Nanobody substitutions against a CheW-like domain

Target, a CheW-like domain-containing protein from unclassified Nitrosomonadales (possibly one domain of it): MAESNAWILDFGQHFTAAVGAREVLHLLDVHSTFLVPCTPKYCNSVVAWRDRLLPVMDMASRLGGMTQQAKFIAVVGYQQRRGEYPQFGALLLSSPPLQATVNDEQACKLPENAQVWNGLAMACFDFHGEAVPVLDINRLFNTAPISA

Starting nanobody: EVQLLESGGGLVQPGGSLRLSCAASGRSLSEYSIGWFRQAPGKGREFVATITWSRDITYYGDSVKGRFTISRDNSKNTAYLQMNSLRAEDTAVYYCAARYPWNIGRYEEEAYAYWGQGTQVTVSS

This is the structural model for those sequences.
Amino acid sequence: MAESNAWILDFGQHFTAAVGAREVLHLLDVHSTFLVPCTPKYCNSVVAWRDRLLPVMDMASRLGGMTQQAKFIAVVGYQQRRGEYPQFGALLLSSPPLQATVNDEQACKLPENAQVWNGLAMACFDFHGEAVPVLDINRLFNTAPISA
Amino acid sequence: EVQLLESGGGLVQPGGSLRLSCAASGRSLSEYSIGWFRQAPGKGREFVATITWSRDITYYGDSVKGRFTISRDNSKNTAYLQMNSLRAEDTAVYYCAARYPWNIGRYEEEAYAYWGQGTQVTVSS
Repeated sequence: MAESNAWILDFGQHFTAAVGAREVLHLLDVHSTFLVPCTPKYCNSVVAWRDRLLPVMDMASRLGGMTQQAKFIAVVGYQQRRGEYPQFGALLLSSPPLQATVNDEQACKLPENAQVWNGLAMACFDFHGEAVPVLDINRLFNTAPISA
Repeated sequence: EVQLLESGGGLVQPGGSLRLSCAASGRSLSEYSIGWFRQAPGKGREFVATITWSRDITYYGDSVKGRFTISRDNSKNTAYLQMNSLRAEDTAVYYCAARYPWNIGRYEEEAYAYWGQGTQVTVSS
């Protein structure tokens, strides 16, 4: 029975999803972000981390069109292509990540009303009776509907 | 999306029983995890009970555990709260609420996206 560690992330506005434990690199308190002109509303700012500027993704805005005041920023890492140096991004959170251990027997299908996660979630697991989607972080930061 | 309508409230004597219903329309109740909250006069909303989307796992607030039972009947698109051994402190407006199946904040009212109008329960000695 294989086990994996995950972080369950709270994006606010009733949106919760998981990422692998190794994909969250740092948790920052929200205090300084900078707006970037001519970008989608859900990803219209950057945050400084180390010597980098990271795009900040507002998942609540992306999924439901409503923003809310976030309390934390999760720095996440992903590879755009296998063998390349990791890329980094940031996700707005309403609460601290929850650590979870999941196994293959918890795998489930996304619920019927989970179409909002289409193209963004790659899996789902049953966590104490709830169906938690697993995000594809590479898709989040490399697949964008272009808005005017 | 889903509309929720509570019924079954009323006046009841201490030690009595009452069954609340939460009828859903617009969407199937089976698409959600369901909760009950209550609000006594002058107080904030208090978590009462929830039944999860998957496997119908139930959780209860400490003040009602052992006395209240949440259930649902998806064929009738209705959730229920059976309240036994009622006490004066159970007097409140009771609200049915729905949360998305991916939302694990089962005890917090902020986790619930859809709410009913409420039904009054009065326990009078």

The site joins target strands around Phe15 and Asp126–Pro133 with nearby loops and a helix carrying Val116 and Trp117. The nanobody's CDR3 lies across a largely hydrophobic patch, while its Arg55 and Arg99 form salt bridges with target Asp126 and Glu130. Numbering is sequential along each chain, not an antibody scheme, and substitutions are always in the nanobody. All structures and changes in binding are computed predictions, unconfirmed by measurement.

Mutant 1. Trp53→Leu with Trp102→Ile ranks far worse than the start, which remains the running best. In CDR2, Trp53 rests on target Pro111 and Ala131. In CDR3, Trp102 covers the patch that includes target Phe15, Val116, Trp117 and Pro133, and hydrogen-bonds to the His14 backbone. The mutant has no reliable pose, suggesting that hydrophobicity alone cannot replace at least one of these broad rings.

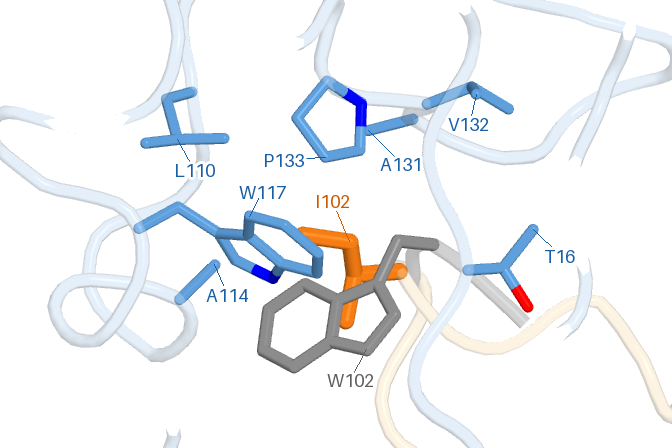
Trp102→Ile near target Thr16, Trp117 and Pro133, with the old side chain gray, the new one orange and target residues blue. Only one of the repeated predictions is pictured each time, with dashes for its possible hydrogen bonds; the text follows the consensus of the predictions, so the two can differ.

Mutant 2. Tyr32→Arg with Arg99→His ranks far worse and is dropped. Either residue at CDR1 position 32 only grazes target Asn113. In CDR3, the shorter, mostly neutral His99 loses the salt bridge to target Glu130. The pose shifts and neighboring contacts go too, making the lost charge pair the likelier cause.

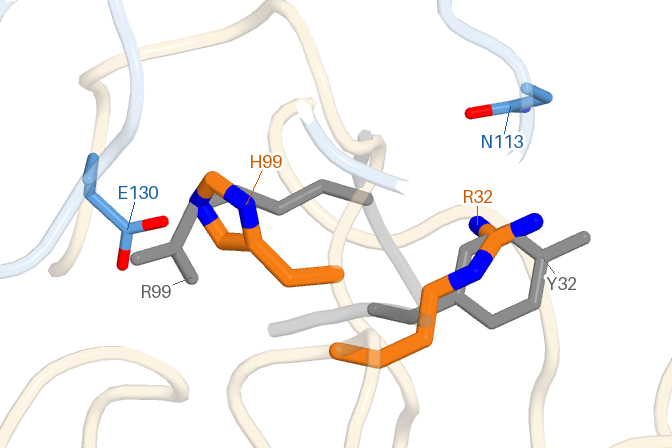
Arg99→His and Tyr32→Arg with target Asn113 and Glu130.

Mutant 3. Tyr32→Ser with Tyr100→Asn ranks worse and is not kept. Ser32 has no steady contact, and CDR3 position 100 trades ring packing on target His14 for a hydrogen bond to Asn113. Nanobody Trp102 and Ala113 also lose their His14 contacts, which new contacts elsewhere apparently do not repay.

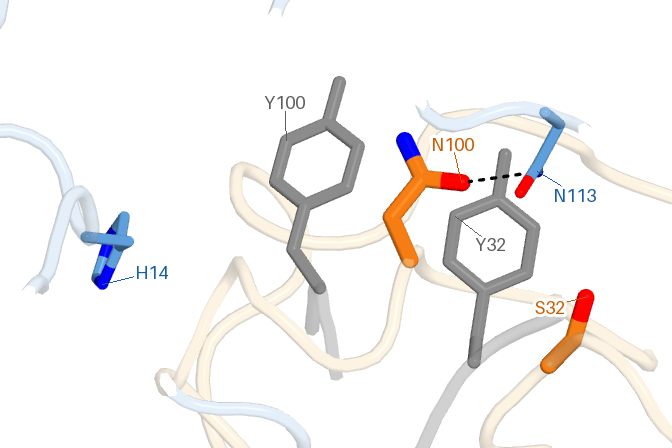
Tyr100→Asn and Tyr32→Ser with target His14 and Asn113.

Mutant 4. Trp102→Ser with Tyr112→Asn ranks far worse, so the start stands. No dependable pose emerges. Serine is too small and polar to cover the patch under Trp102, but the loss of CDR3 Tyr112, which only brushes target His14, may also count.

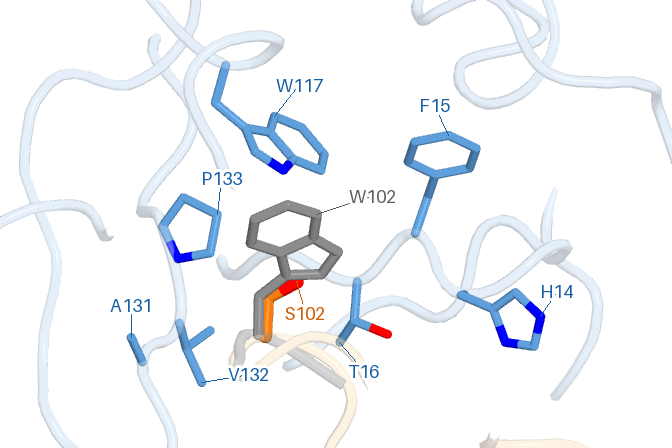
Trp102→Ser beside target Phe15, Trp117 and Pro133.

Mutant 5. Ile57→Leu ranks about level with the running best and is not carried forward. This CDR2 position goes from skimming target His128 and Gly129 to packing against them, yet the closer fit brings no clear predicted gain.

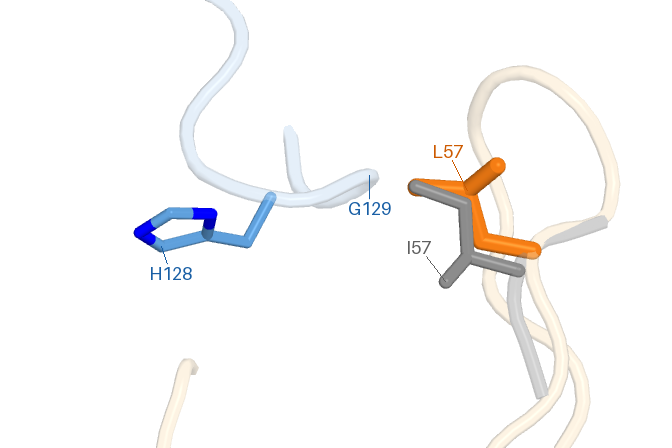
Ile57→Leu beside target His128 and Gly129.

Mutant 6. Tyr32→Trp leaves the ranking essentially unchanged, and tyrosine stays. The larger ring makes the same marginal contact with target Asn113, so its extra surface seems to go unused.

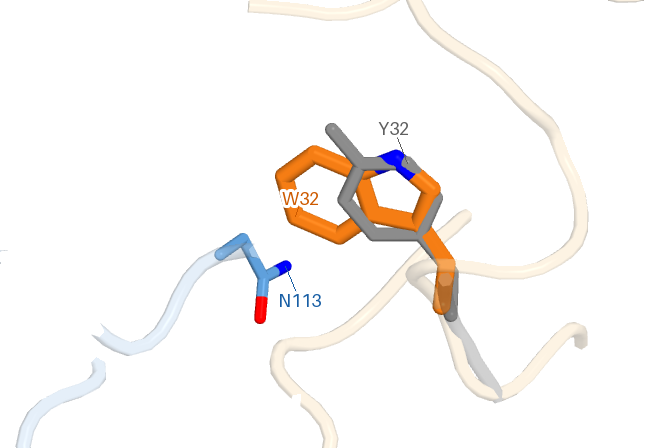
Tyr32→Trp beside target Asn113.

Mutant 7. Tyr59→Pro with Tyr112→Ser ranks far worse and is discarded. The pose becomes uncertain, although CDR2 Tyr59 and CDR3 Tyr112 hardly reach target His128 and His14, respectively. Contacts do not explain this; proline may distort the backbone, or Tyr112 may support CDR3.

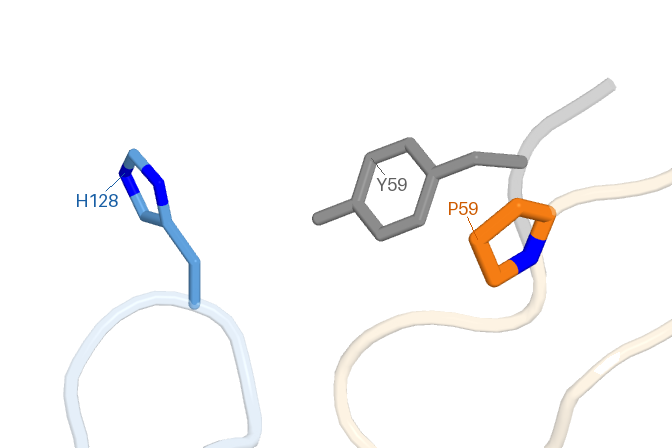
Tyr59→Pro beside target His128.

Mutant 8. Ser33→Pro with Tyr112→Arg also ranks far worse, leaving the start in place. Again no pose is credible. Proline lacks the hydroxyl with which CDR1 Ser33 hydrogen-bonds to target Glu130, but the simultaneous loss of Tyr112 prevents assigning blame.

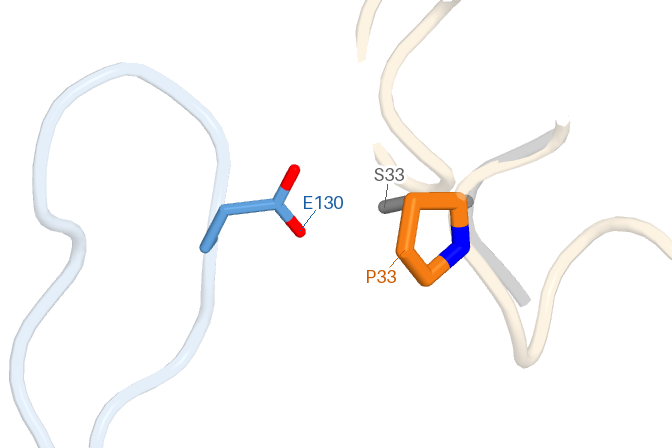
Ser33→Pro, overlaid on the earlier design's pose, beside target Glu130.

Mutant 9. Ser54→Tyr with Trp102→Phe ranks far worse and is set aside. In CDR2, Tyr54 keeps the backbone bond to target Gly129 and reaches Cys108, but only packs on Asp126, where serine made a hydrogen bond. Phe102 covers less of the patch and has no ring NH for the target His14 backbone. Either loss could matter.

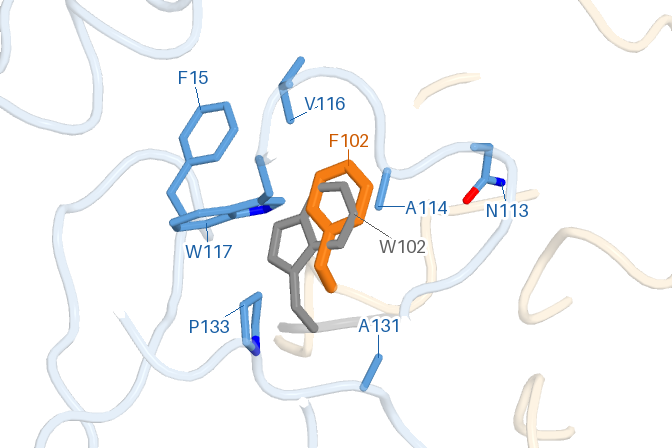
Trp102→Phe among target Phe15, Ala114, Trp117 and Pro133.

Mutant 10. Pro101→Gly with Trp102→Phe ranks worse, and neither is kept. CDR3 Gly101 retains the backbone bond to target Ala131 but loses the packing on Pro111, and may loosen the loop. Phe102 stays on target Ala114 and Trp117 while leaving Phe15 and Pro133. A new salt bridge from nanobody Arg106 to target Glu130 does not appear to compensate.

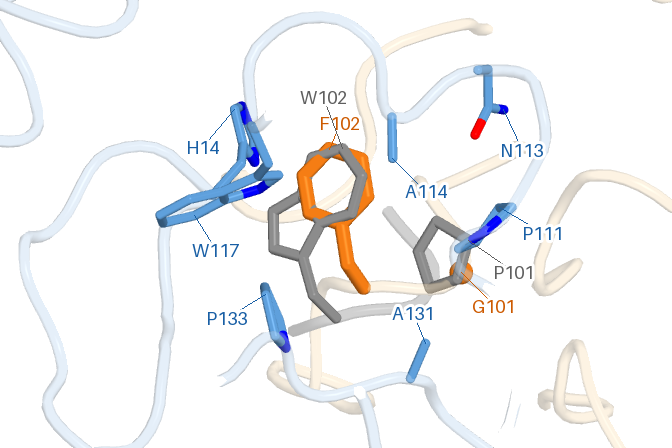
Trp102→Phe and Pro101→Gly with target Pro111, Ala114, Trp117 and Ala131.

Mutant 11. Trp102→Tyr with Asn103→Tyr ranks better and becomes the running best. Tyr102 covers less than tryptophan but holds target Ala114, Val116 and Trp117 and hydrogen-bonds to the Asn113 backbone. Next to it, Tyr103 packs on target His14 and Phe15, where asparagine made only glancing contacts. This added aromatic surface plausibly helps, though the substitutions are not separated.

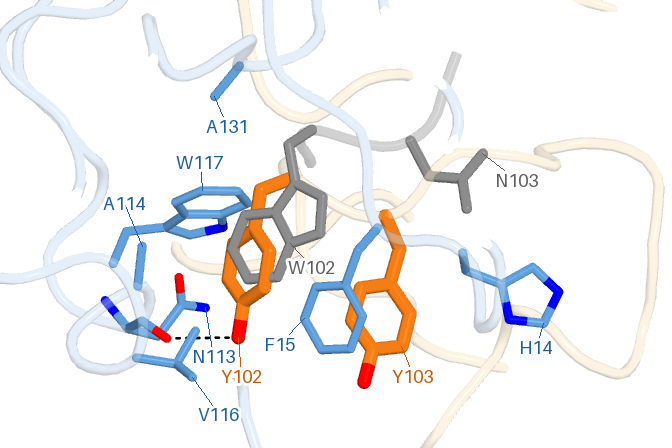
Trp102→Tyr and Asn103→Tyr with target His14, Phe15, Asn113 and Trp117.

Mutant 12. Gly105→Tyr ranks better still and is carried forward. Glycine at this CDR3 position has no lasting contact, whereas the ring lies on target Asp10 and Thr16. Nanobody Tyr102 also gives up its bond to target Asn113 and pairs its backbone with Thr16. This substitution alone earns the gain, probably by covering unused surface and reseating the loop.

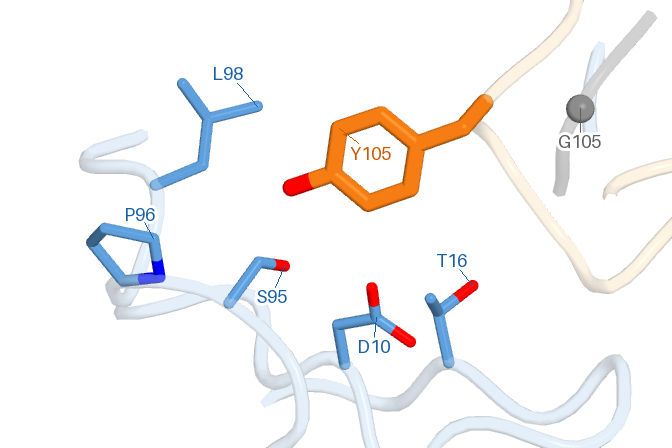
Gly105→Tyr beside target Asp10, Thr16 and Leu98.

Mutant 13. Trp53→Tyr with Tyr102→Trp ranks better, giving a new running best. Tyr53 packs on target Pro111 and Ala131 just as tryptophan did. The restored Trp102 regains the hydrogen bond to the target His14 backbone and adds packing on Asn113 and Val116. That fuller fit is the likelier source of the gain, but neither change is tested alone.

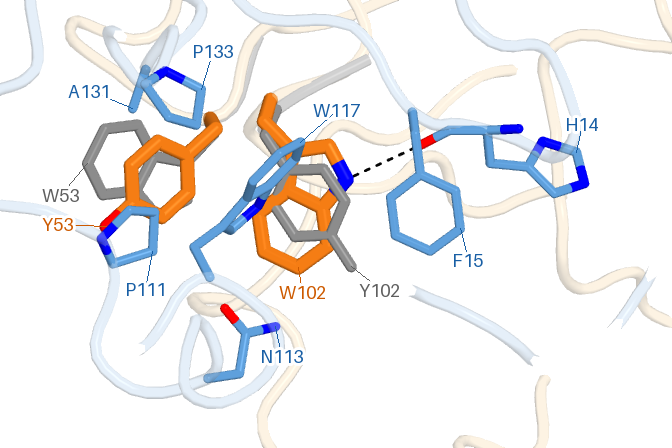
Tyr102→Trp and Trp53→Tyr with target His14, Pro111, Trp117 and Ala131.

Mutant 14. Tyr32→Ser with Ile57→Leu ranks about the same, so the running best stands. Ser32 gives up a faint contact with target Asn113, and Leu57 again packs on His128 and Gly129. Serine's apparent harmlessness here points to Tyr100→Asn as the problem in mutant 3, although the background differs.

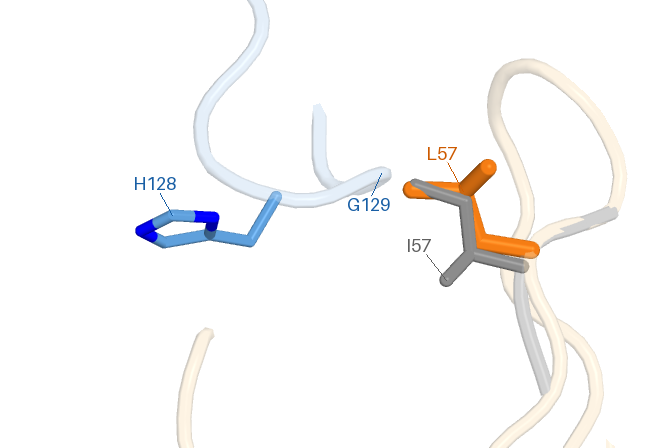
Ile57→Leu beside target His128 and Gly129.

Mutant 15. Glu31→Asp makes little difference to the ranking and is not adopted. Both CDR1 residues pack on target Asn113 and hydrogen-bond to it through their own backbone, a bond that should not depend on side-chain length.

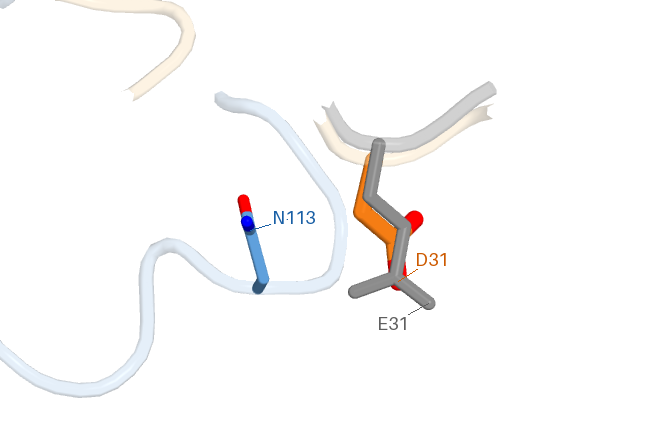
Glu31→Asp beside target Asn113.

Mutant 16. Pro101→Ser with Tyr112→Pro ranks far worse and is dropped. The mutant cannot be placed with confidence. Serine removes the rigid ring that packs on target Pro111 and Asn113, while proline at 112 may bend CDR3. Every mutant lacking Tyr112 loses its pose, hinting at a structural role, but each carries a second substitution.

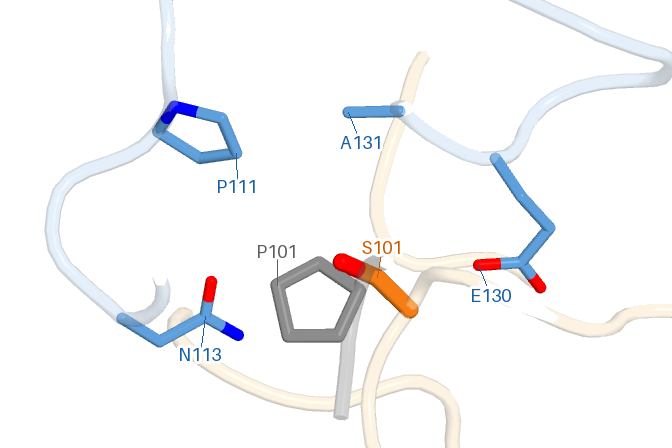
Pro101→Ser near target Pro111, Asn113 and Ala131.

Mutant 17. Tyr100→Trp with Tyr103→Val ranks worse and is not kept. Trp100 stays on target His14 and adds Asn113. In the running best, Tyr103 hydrogen-bonds to target Asp10 and packs on Asp10, His14, Phe15 and Thr16; valine keeps only His14. Nanobody Trp102, Ile104 and Tyr105 also lose contacts with Thr16, suggesting that Tyr103 helps seat the whole loop tip.

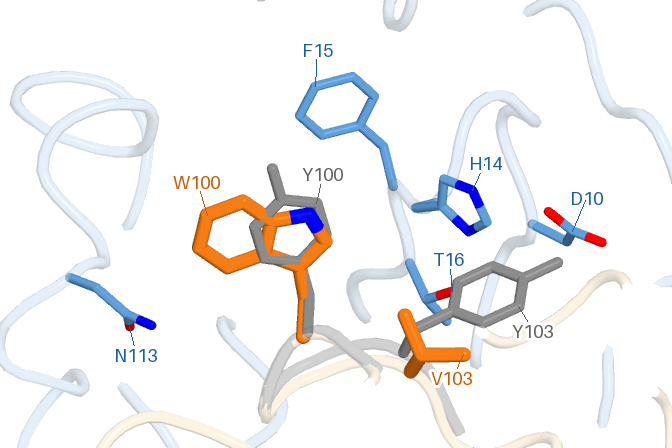
Tyr103→Val and Tyr100→Trp with target Asp10, His14, Phe15, Thr16 and Asn113.

The overall best is mutant 13, which differs from the start by Trp53→Tyr, Asn103→Tyr and Gly105→Tyr. It ranks far better than the start, and its predicted interface is confident.

Final nanobody: EVQLLESGGGLVQPGGSLRLSCAASGRSLSEYSIGWFRQAPGKGREFVATITYSRDITYYGDSVKGRFTISRDNSKNTAYLQMNSLRAEDTAVYYCAARYPWYIYRYEEEAYAYWGQGTQVTVSS

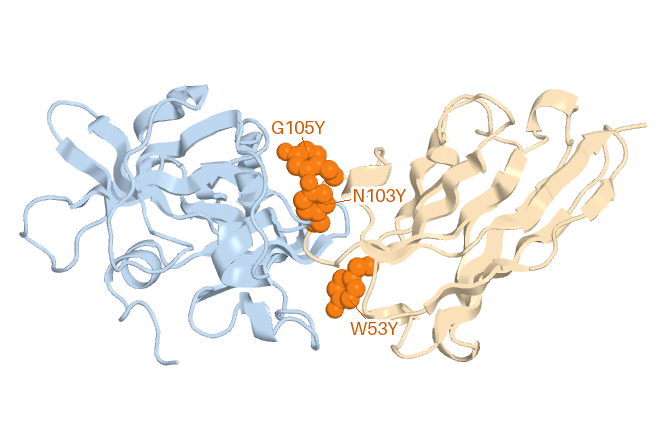
The final complex, with the target pale blue, the nanobody pale orange and side chains that differ from the start as orange spheres.

The predictions favor an aromatic CDR3 tip on this target. Nanobody position 102 suits a large ring that can donate a hydrogen bond, with tryptophan giving the fullest cover of the target patch around Phe15 and Trp117. Tyrosines at 103 and 105 extend the interface to target Asp10 and Thr16, and Tyr105 is the only gain shown in isolation. Nanobody Tyr100 on target His14, and Pro101 and an aromatic residue at 53 on target Pro111, flank the tip. The best design also keeps polar partners for the target's acidic residues: Ser33 and Arg99 for Glu130, and Ser54 and Arg55 for Asp126.

Conservative changes at nanobody positions 31, 32 and 57 offer little predicted benefit. Although the evidence comes from paired substitutions, the predictions argue against small or aliphatic residues at 102 and 103, phenylalanine at 102, new prolines at 33 or 59, and replacing Ser54, Arg99, Pro101 or Tyr112.